# Minibinder variants against ribosome-binding factor A

The target was ribosome-binding factor A from Fervidobacterium nodosum.

Target sequence: MKQEYKLKMLESEIRKVLSEALMEMKDPNIDPMKSLITISRVEVSKDKRYADVYVSVLGDEAKRKDVVNYFEQKKGYFRTYVAKNIRMYTAPELRFKEDKGIEATVRIGQLLDSIKESQKGDDNK

Starting binder sequence: RREKIKKFKRLARKAAKSGSLEDMKKAAQSMADEGEYMYLVIYGDIIAAATVDKDGDPVALVAISKSGKLSIYVQ

In silico complex, binder last:
Amino acid sequence: MKQEYKLKMLESEIRKVLSEALMEMKDPNIDPMKSLITISRVEVSKDKRYADVYVSVLGDEAKRKDVVNYFEQKKGYFRTYVAKNIRMYTAPELRFKEDKGIEATVRIGQLLDSIKESQKGDDNK
Amino acid sequence: RREKIKKFKRLARKAAKSGSLEDMKKAAQSMADEGEYMYLVIYGDIIAAATVDKDGDPVALVAISKSGKLSIYVQ
Repeated sequence: MKQEYKLKMLESEIRKVLSEALMEMKDPNIDPMKSLITISRVEVSKDKRYADVYVSVLGDEAKRKDVVNYFEQKKGYFRTYVAKNIRMYTAPELRFKEDKGIEATVRIGQLLDSIKESQKGDDNK
Repeated sequence: RREKIKKFKRLARKAAKSGSLEDMKKAAQSMADEGEYMYLVIYGDIIAAATVDKDGDPVALVAISKSGKLSIYVQ
């Protein structure tokens, strides 16, 4: 129980730190796209040797693949940033994966429809 | 808890004024705790940043339409 909670806290900290690392990165090859990129979740292995970092990108599939490939190319930068900003024995190896967020996108859309319908409901009296 | 919601609403209103996706992401992030996930979504003419729980249900959402109309949600 406590160890699972501790692992979840580490995952949340890594996600936050990686988001900061992206915002602070100064690279013309990614700067125009930074706002379209979200670190959606992090899953740390039980032995803490690996962290799967799921990246969500606003755009089509080709853009998502390009972003994931860029993150993989820059994973040394991101790992070093994690090591400098989180107190831990050794920083995990980062493995970047795309997250299409299909299920979450459906639920977010349903919520937005609900809000939009509420605003249009005045037309129905 | 209440203070976190107040911070979220303040950040969401800042995002509406700036029109910045980064400010939208910051607003959604202010409601993220360990284990919660975050998404940025296009839905019609709306761009939304949301923090969702592990089942994909929104916990907090800030959405801005093409016309600049702000919508916010907090569970």

All structures and effects on binding described here were computed, not measured in an experiment.

## K25E

The K25E mutant scored below the starting design, which remained the current lead. Lys25, on the binder's second helix, had hydrogen-bonded to the backbone of target Lys34 and Ile37. The mutant could not be placed reliably on the target, plausibly because glutamate cannot donate hydrogen bonds to backbone carbonyls.

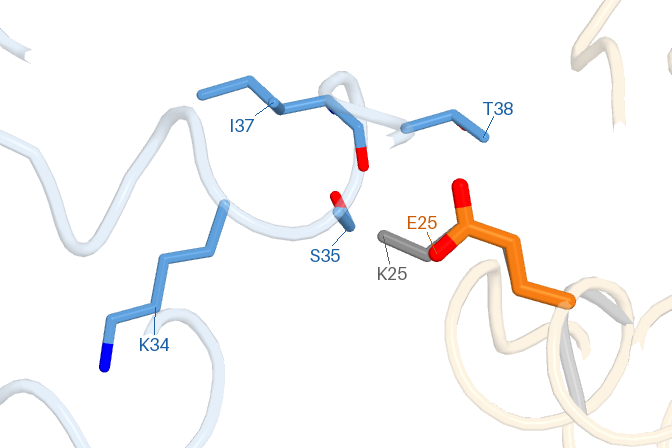
K25E overlaid on the earlier pose, with the old side chain in gray, the new one in orange and target Lys34, Ser35, Ile37 and Thr38 in blue. Each close-up shows one of several predicted models, with close polar atoms joined by dashes; the text counts only contacts that most of the models share.

## P58F

P58F was predicted to be damaging and was dropped. The binder's loop proline had rested against Arg107, Ile108 and Leu111 on a target helix. Phenylalanine may have been too bulky or may have changed the loop's shape, but the mutant's pose was too uncertain to tell.

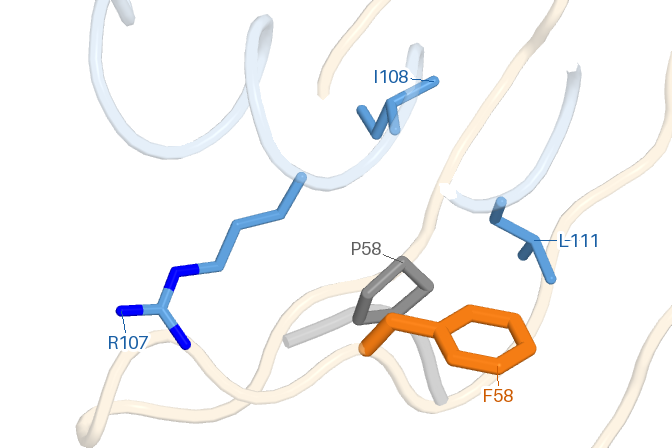
P58F overlaid on the earlier pose, beside target Arg107, Ile108 and Leu111.

## L61W and Y73M

With L61W and Y73M together, predicted affinity fell, and neither was kept. Binder Leu61 had contacted target Leu111 and Leu112, while Tyr73, on the next binder strand, also met Leu111. No dependable model of the complex emerged. Tryptophan could have crowded this hydrophobic patch, though losing the tyrosine ring could equally explain the result.

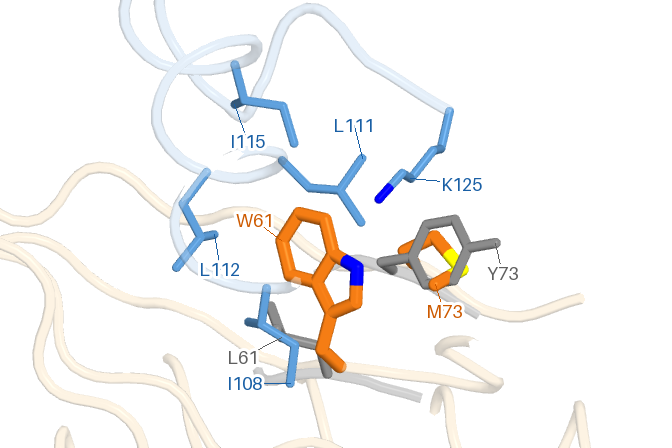
L61W and Y73M near target Ile108, Leu111, Leu112 and Ile115.

## A32D and Y39F

A32D with Y39F was predicted to be tolerated, scoring about level with the current lead, and was not adopted. Binder Asp32 formed a salt bridge with target Arg15, which alanine had hardly reached. Binder Phe39 stayed against target Asp99, Gly101 and Ala104 but lacked the hydroxyl that had bonded to Asp99. A gain and a loss may have cancelled out.

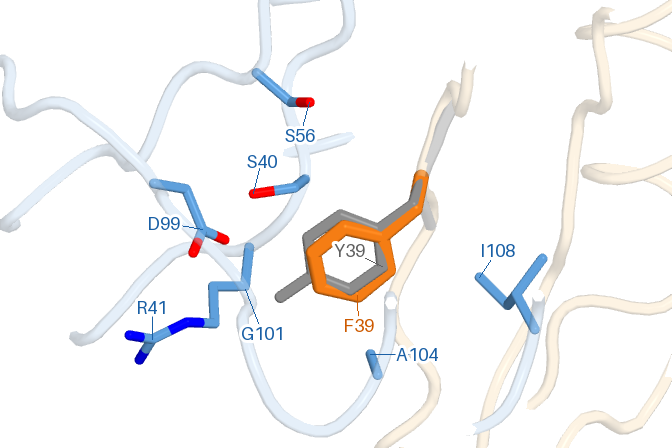
Y39F among target residues including Asp99, Gly101 and Ala104.

## L21N and A63I

The predicted effect of L21N with A63I was negative, so the starting design stayed in place. Binder Leu21 had leaned on target Ser35, and binder Ala63 had only grazed target Leu112. The mutant's binding mode was unresolved, leaving both lost nonpolar contact at position 21 and added bulk at position 63 as possible causes.

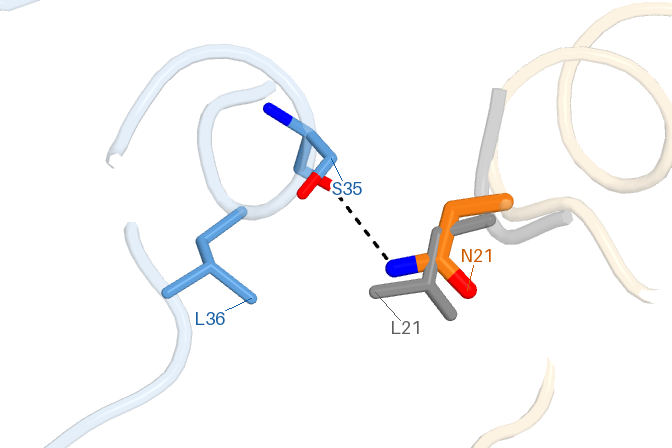
L21N next to target Ser35 and Leu36.

## A32Q

A32Q was predicted to be advantageous, and this mutant became the current lead. Where the binder's loop alanine had made only marginal contact, glutamine lay against target Arg15 and hydrogen-bonded to it. Its greater length and polar amide probably suited the arginine. Binder Lys25 also gained a hydrogen bond to the backbone of target Ser35.

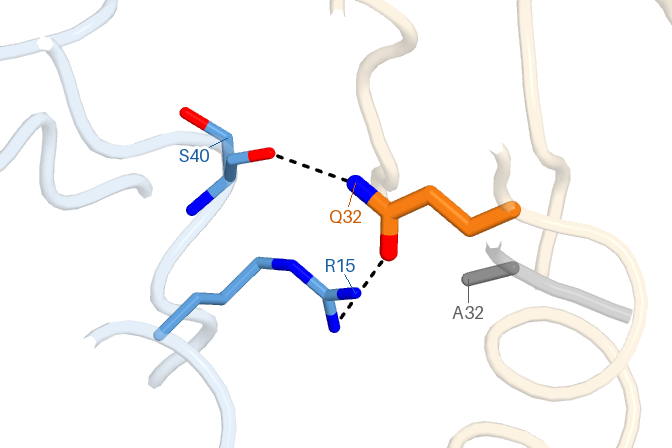
A32Q with target Arg15 and Ser40.

## K25R

Predicted affinity rose with K25R, which was carried forward alongside A32Q. Binder Arg25 kept the hydrogen bonds to the backbone of target Ser35 and Ile37, gave up the one to Lys34, and settled against Ser35 and Thr38. Binder Leu21 also reached target Leu58. The broad guanidinium group may have added contact while preserving a hydrogen-bond donor.

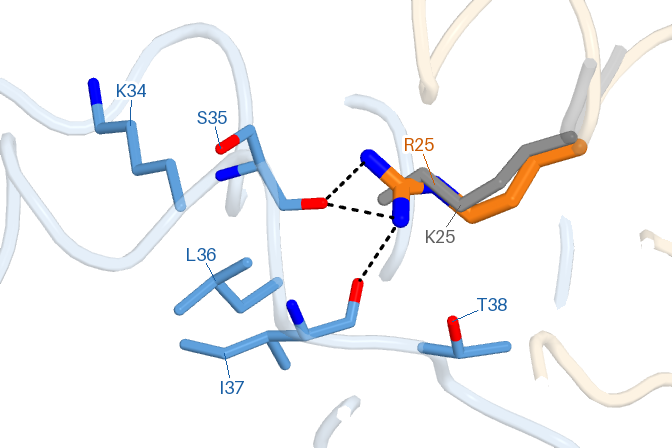
K25R along the target segment from Lys34 to Thr38.

## G56E and A63I

The mutant with G56E and A63I scored far below the current lead and was discarded. Binder Glu56 met target Glu103 and Ala104 and bonded to the Ala104 backbone, while binder Ile63 touched target Leu112. The original small residues had made little contact. Repulsion from Glu103 may have outweighed these additions, and binder Ser71 lost a hydrogen bond to target Gln119, but neither edit could be blamed alone.

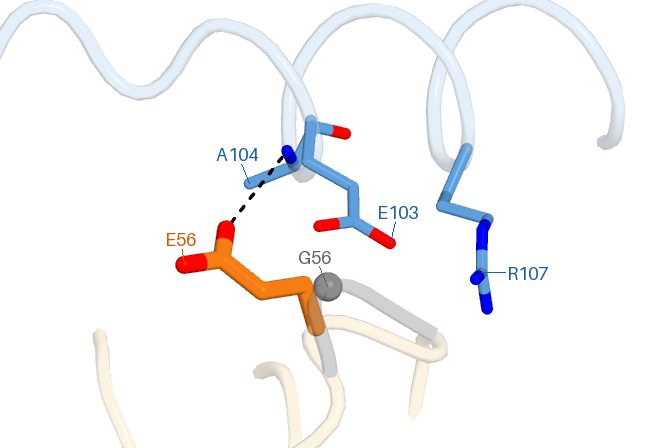
G56E beside target Glu103, Ala104 and Arg107.

## G35D

G35D had a negative predicted effect and was not retained. Binder Gly35 had just brushed target Arg41, and aspartate came only into fringe contact with target Lys8. These contacts did not explain the decline. The loop may have needed a backbone conformation that glycine adopts more easily.

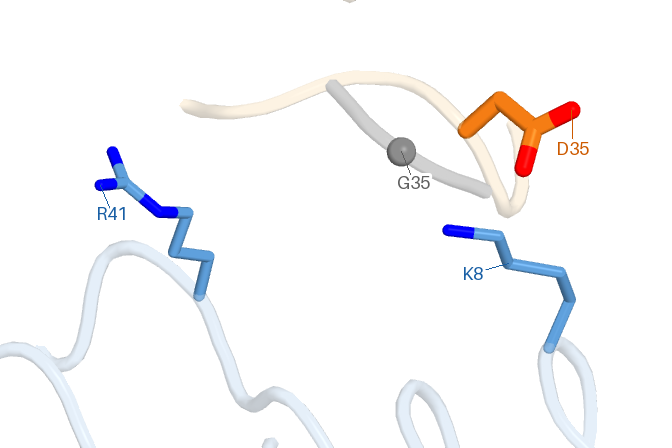
G35D with target Lys8 and Arg41.

## Y43T

Y43T was predicted to be severely damaging, and the tyrosine stayed. From the binder's first strand, Tyr43 had covered target Gly109, Leu112 and Asp113 and hydrogen-bonded to Asp113. The mutant had no trustworthy pose. Threonine was probably too short to fill the space over the glycine or bring its hydroxyl to the aspartate.

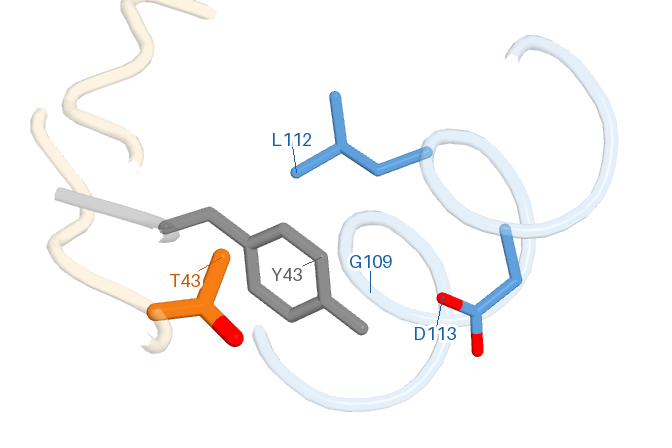
Y43T facing target Gly109, Leu112 and Asp113.

## G56N

G56N left predicted affinity essentially unchanged and was not carried forward. Unlike glycine, binder Asn56 sat against target Glu103 and Ala104 and hydrogen-bonded to Glu103, although binder Leu40 lost contact with target Leu58. A neutral amide seemed acceptable beside the acidic residue without offering a net benefit.

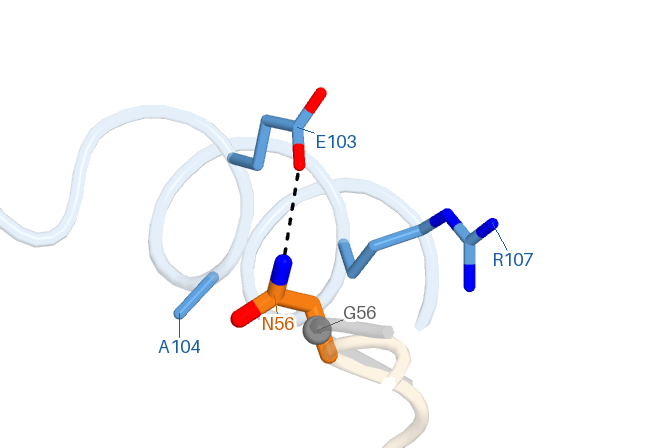
G56N near target Glu103, Ala104 and Arg107.

## Q29D and G56Y

Q29D with G56Y scored far above the current lead and replaced it. Binder Asp29 made a salt bridge with target Arg15, which glutamine had scarcely touched in the preceding lead. Binder Tyr56 lay across target Glu103 and Ala104 and hydrogen-bonded to Arg41, and the backbone of binder Met38 gained a bond to target Ser40. Both charge pairing and the ring's reach may have helped, but this mutant did not separate them.

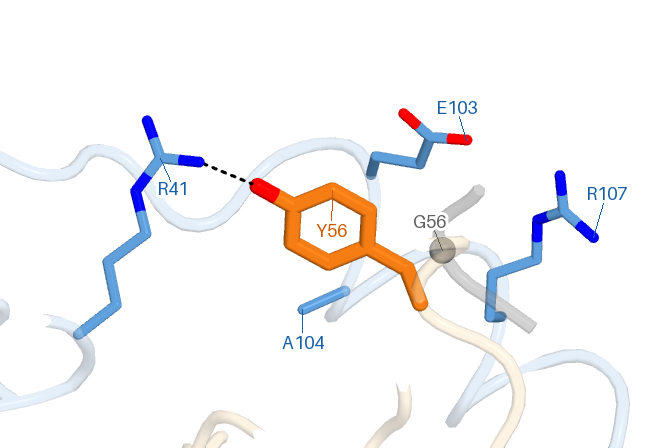
G56Y with target Arg41, Glu103, Ala104 and Arg107.

## R25K and Q32A

R25K and Q32A, both returns to starting residues, had a positive predicted effect, and the mutant became the current lead. Binder Lys25 regained the bond to the target Lys34 backbone, kept those to Ser35 and Ile37, and lost arginine's bond to Thr38. Binder Ala32 gave up the bond to target Arg15, while its backbone bonded to Lys16. With binder Asp29 now engaging Arg15, glutamine at position 32 may have become redundant, though either reversion could have driven the gain.

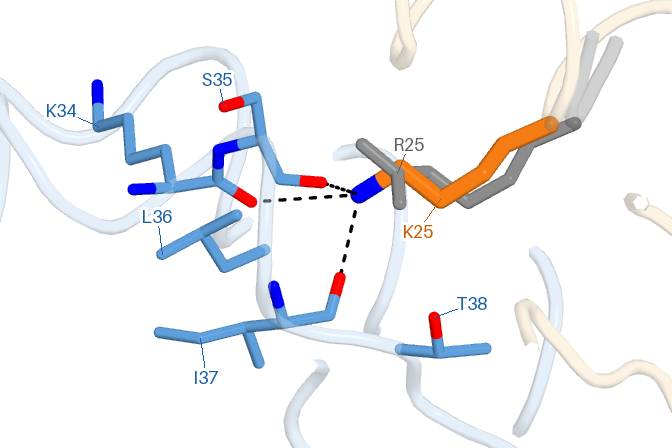
R25K beside the target stretch from Lys34 to Thr38.

## K25M and E36D

Predicted affinity fell steeply with K25M and E36D, and both were dropped. The complex could not be modelled with confidence. Methionine resembles lysine in length but cannot replace its hydrogen bonds to the backbone of target Lys34, Ser35 and Ile37. Binder Glu36 had only skimmed target Arg15, so those lost bonds offered a plausible explanation, without excluding an effect of E36D on the loop.

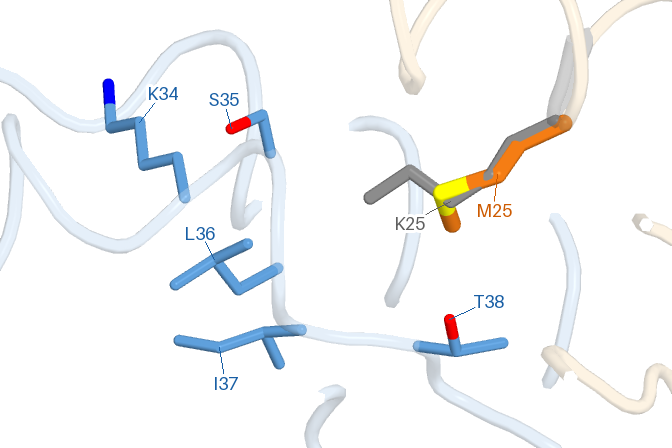
K25M superimposed on the earlier pose, with target Lys34 through Thr38.

## L21A and K25L

The combination of L21A and K25L was predicted to be highly damaging and was set aside. Both original binder residues had touched target Ser35, and Lys25 had also bonded to the surrounding target backbone. No convincing pose was obtained. Shortening residue 21 and removing the donor at position 25 could each have loosened this part of the interface.

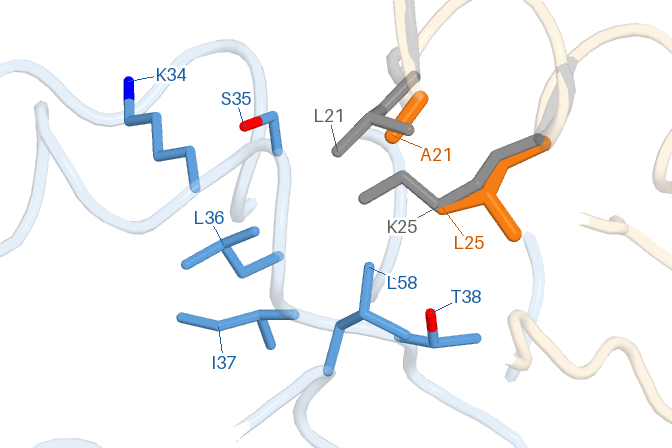
K25L and L21A superimposed on the earlier pose, with target Lys34 through Thr38 and Leu58.

## L40P

L40P scored far below the current lead and was rejected. Binder Pro40 still met target Leu58 and added Thr38, so local contact did not account for the drop. Proline lacks a backbone NH and may have distorted the binder's first strand. Among other shifts, binder Leu21 and Lys25 no longer rested on target Ser35, and Lys25 traded its bond to the Lys34 backbone for one to Thr38.

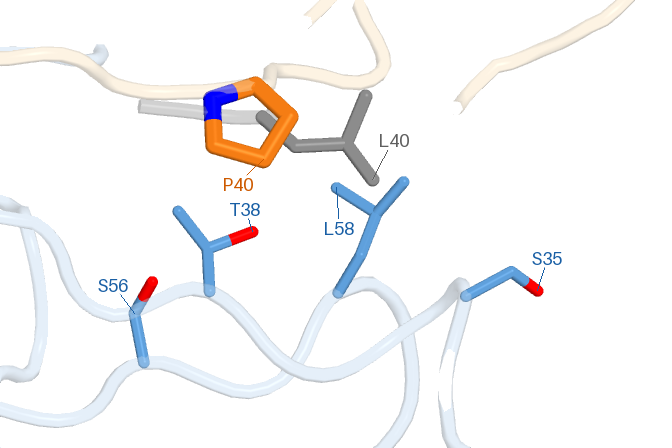
L40P among target Ser35, Thr38, Ser56 and Leu58.

## K25Q and D33T

K25Q with D33T was predicted to be tolerated, with no clear change, so the current lead stood. Binder Gln25 hydrogen-bonded to target Thr38 and to the backbone of Ser35 and Ile37. The binder backbone at positions 33 to 35 gained bonds to target Ser12, which Asp33 had hardly contacted. A neutral donor thus appeared workable at position 25, although the new loop contacts could have masked a cost.

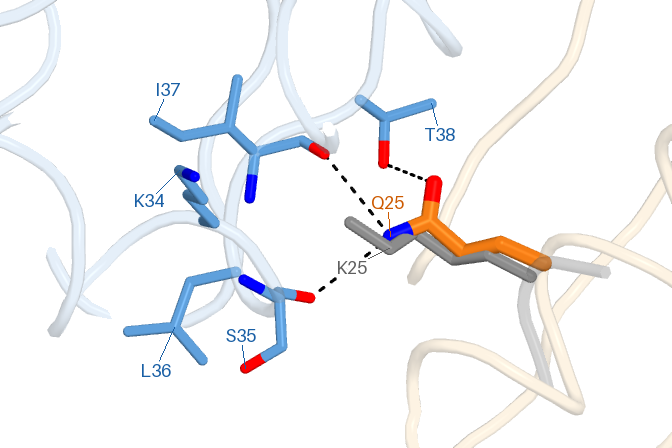
K25Q alongside target Lys34, Ser35, Leu36, Ile37 and Thr38.

## Y56E

The predicted effect of Y56E was strongly negative, and Tyr56 was retained. Binder Glu56 still touched target Glu103 and Ala104 and bonded to the Ala104 backbone, but the bond to Arg41 disappeared. So did a bond from the binder Met38 backbone to target Ser40. This single edit showed that position 56 mattered to the prediction, probably through loss of the tyrosine, repulsion from Glu103, or both.

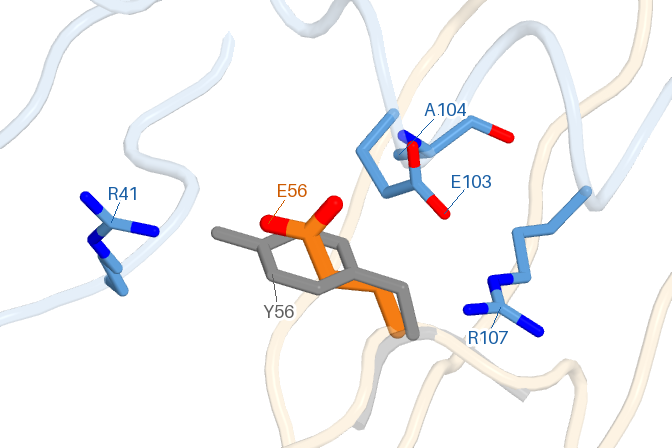
Y56E near target Arg41, Glu103, Ala104 and Arg107.

## Y37H and Y56N

With Y37H and Y56N, predicted affinity fell, and neither edit was adopted. Binder His37 lay against target Arg41, as tyrosine had. Binder Asn56 kept contact with target Glu103 and Ala104 but made no hydrogen bond to Arg41. Asparagine's shorter reach may have contributed, as may the smaller ring at position 37.

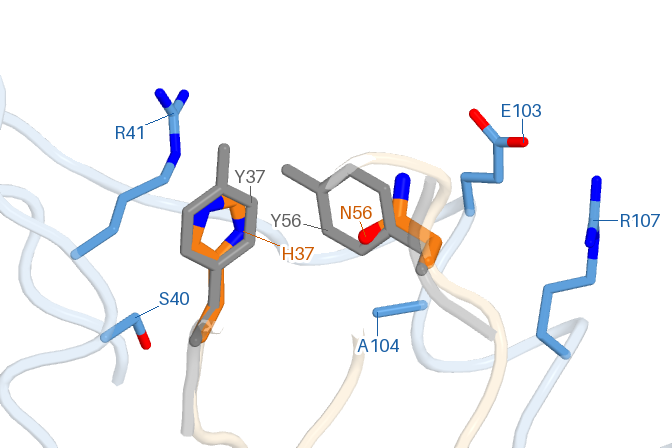
Y56N and Y37H with target Ser40, Arg41, Glu103, Ala104 and Arg107.

## The resulting design

The best design overall was the lead reached after R25K and Q32A. It scored far above the starting binder, differed from it only by Q29D and G56Y, and had a confidently modelled interface.

Final binder sequence: RREKIKKFKRLARKAAKSGSLEDMKKAADSMADEGEYMYLVIYGDIIAAATVDKDYDPVALVAISKSGKLSIYVQ

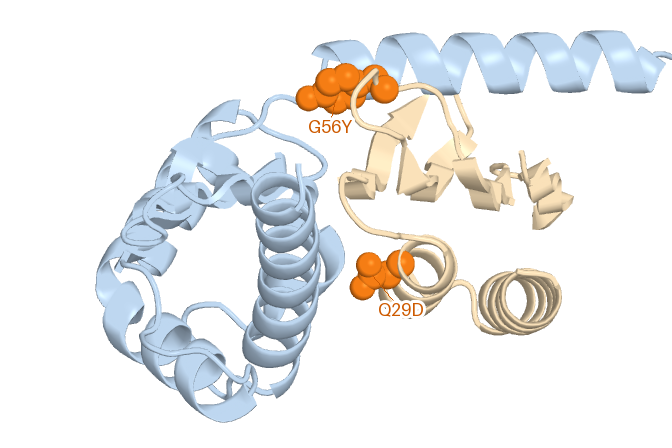
The whole final complex, with the target in pale blue, the binder in pale orange and the side chains changed by Q29D and G56Y as orange spheres.

## What the predictions favored

On the binder's second helix, the predictions favored a long hydrogen-bond donor at position 25, facing the target backbone from Lys34 to Ile37. Lysine and arginine both served, and glutamine was tolerated in a paired edit. Target Arg15 appeared to reward a polar partner, supplied in the best design by binder Asp29, with alanine sufficient at position 32. At binder position 56, the preferred residue was tyrosine, which linked target Arg41 to Glu103 and Ala104.

Along the target helix bearing Ile108, Leu111 and Leu112, the best design kept a largely hydrophobic binder surface that included Val41, Pro58, Leu61 and Tyr73, with Tyr43 also bonding to target Asp113. Binder Leu40 lay against target Leu58.

The predictions argued against glutamate at binder positions 25 and 56, proline at 40, a short side chain at 43, phenylalanine at 58 and aspartate in place of Gly35. Nonpolar residues at position 25 also fared very poorly, although they were tested only alongside other edits.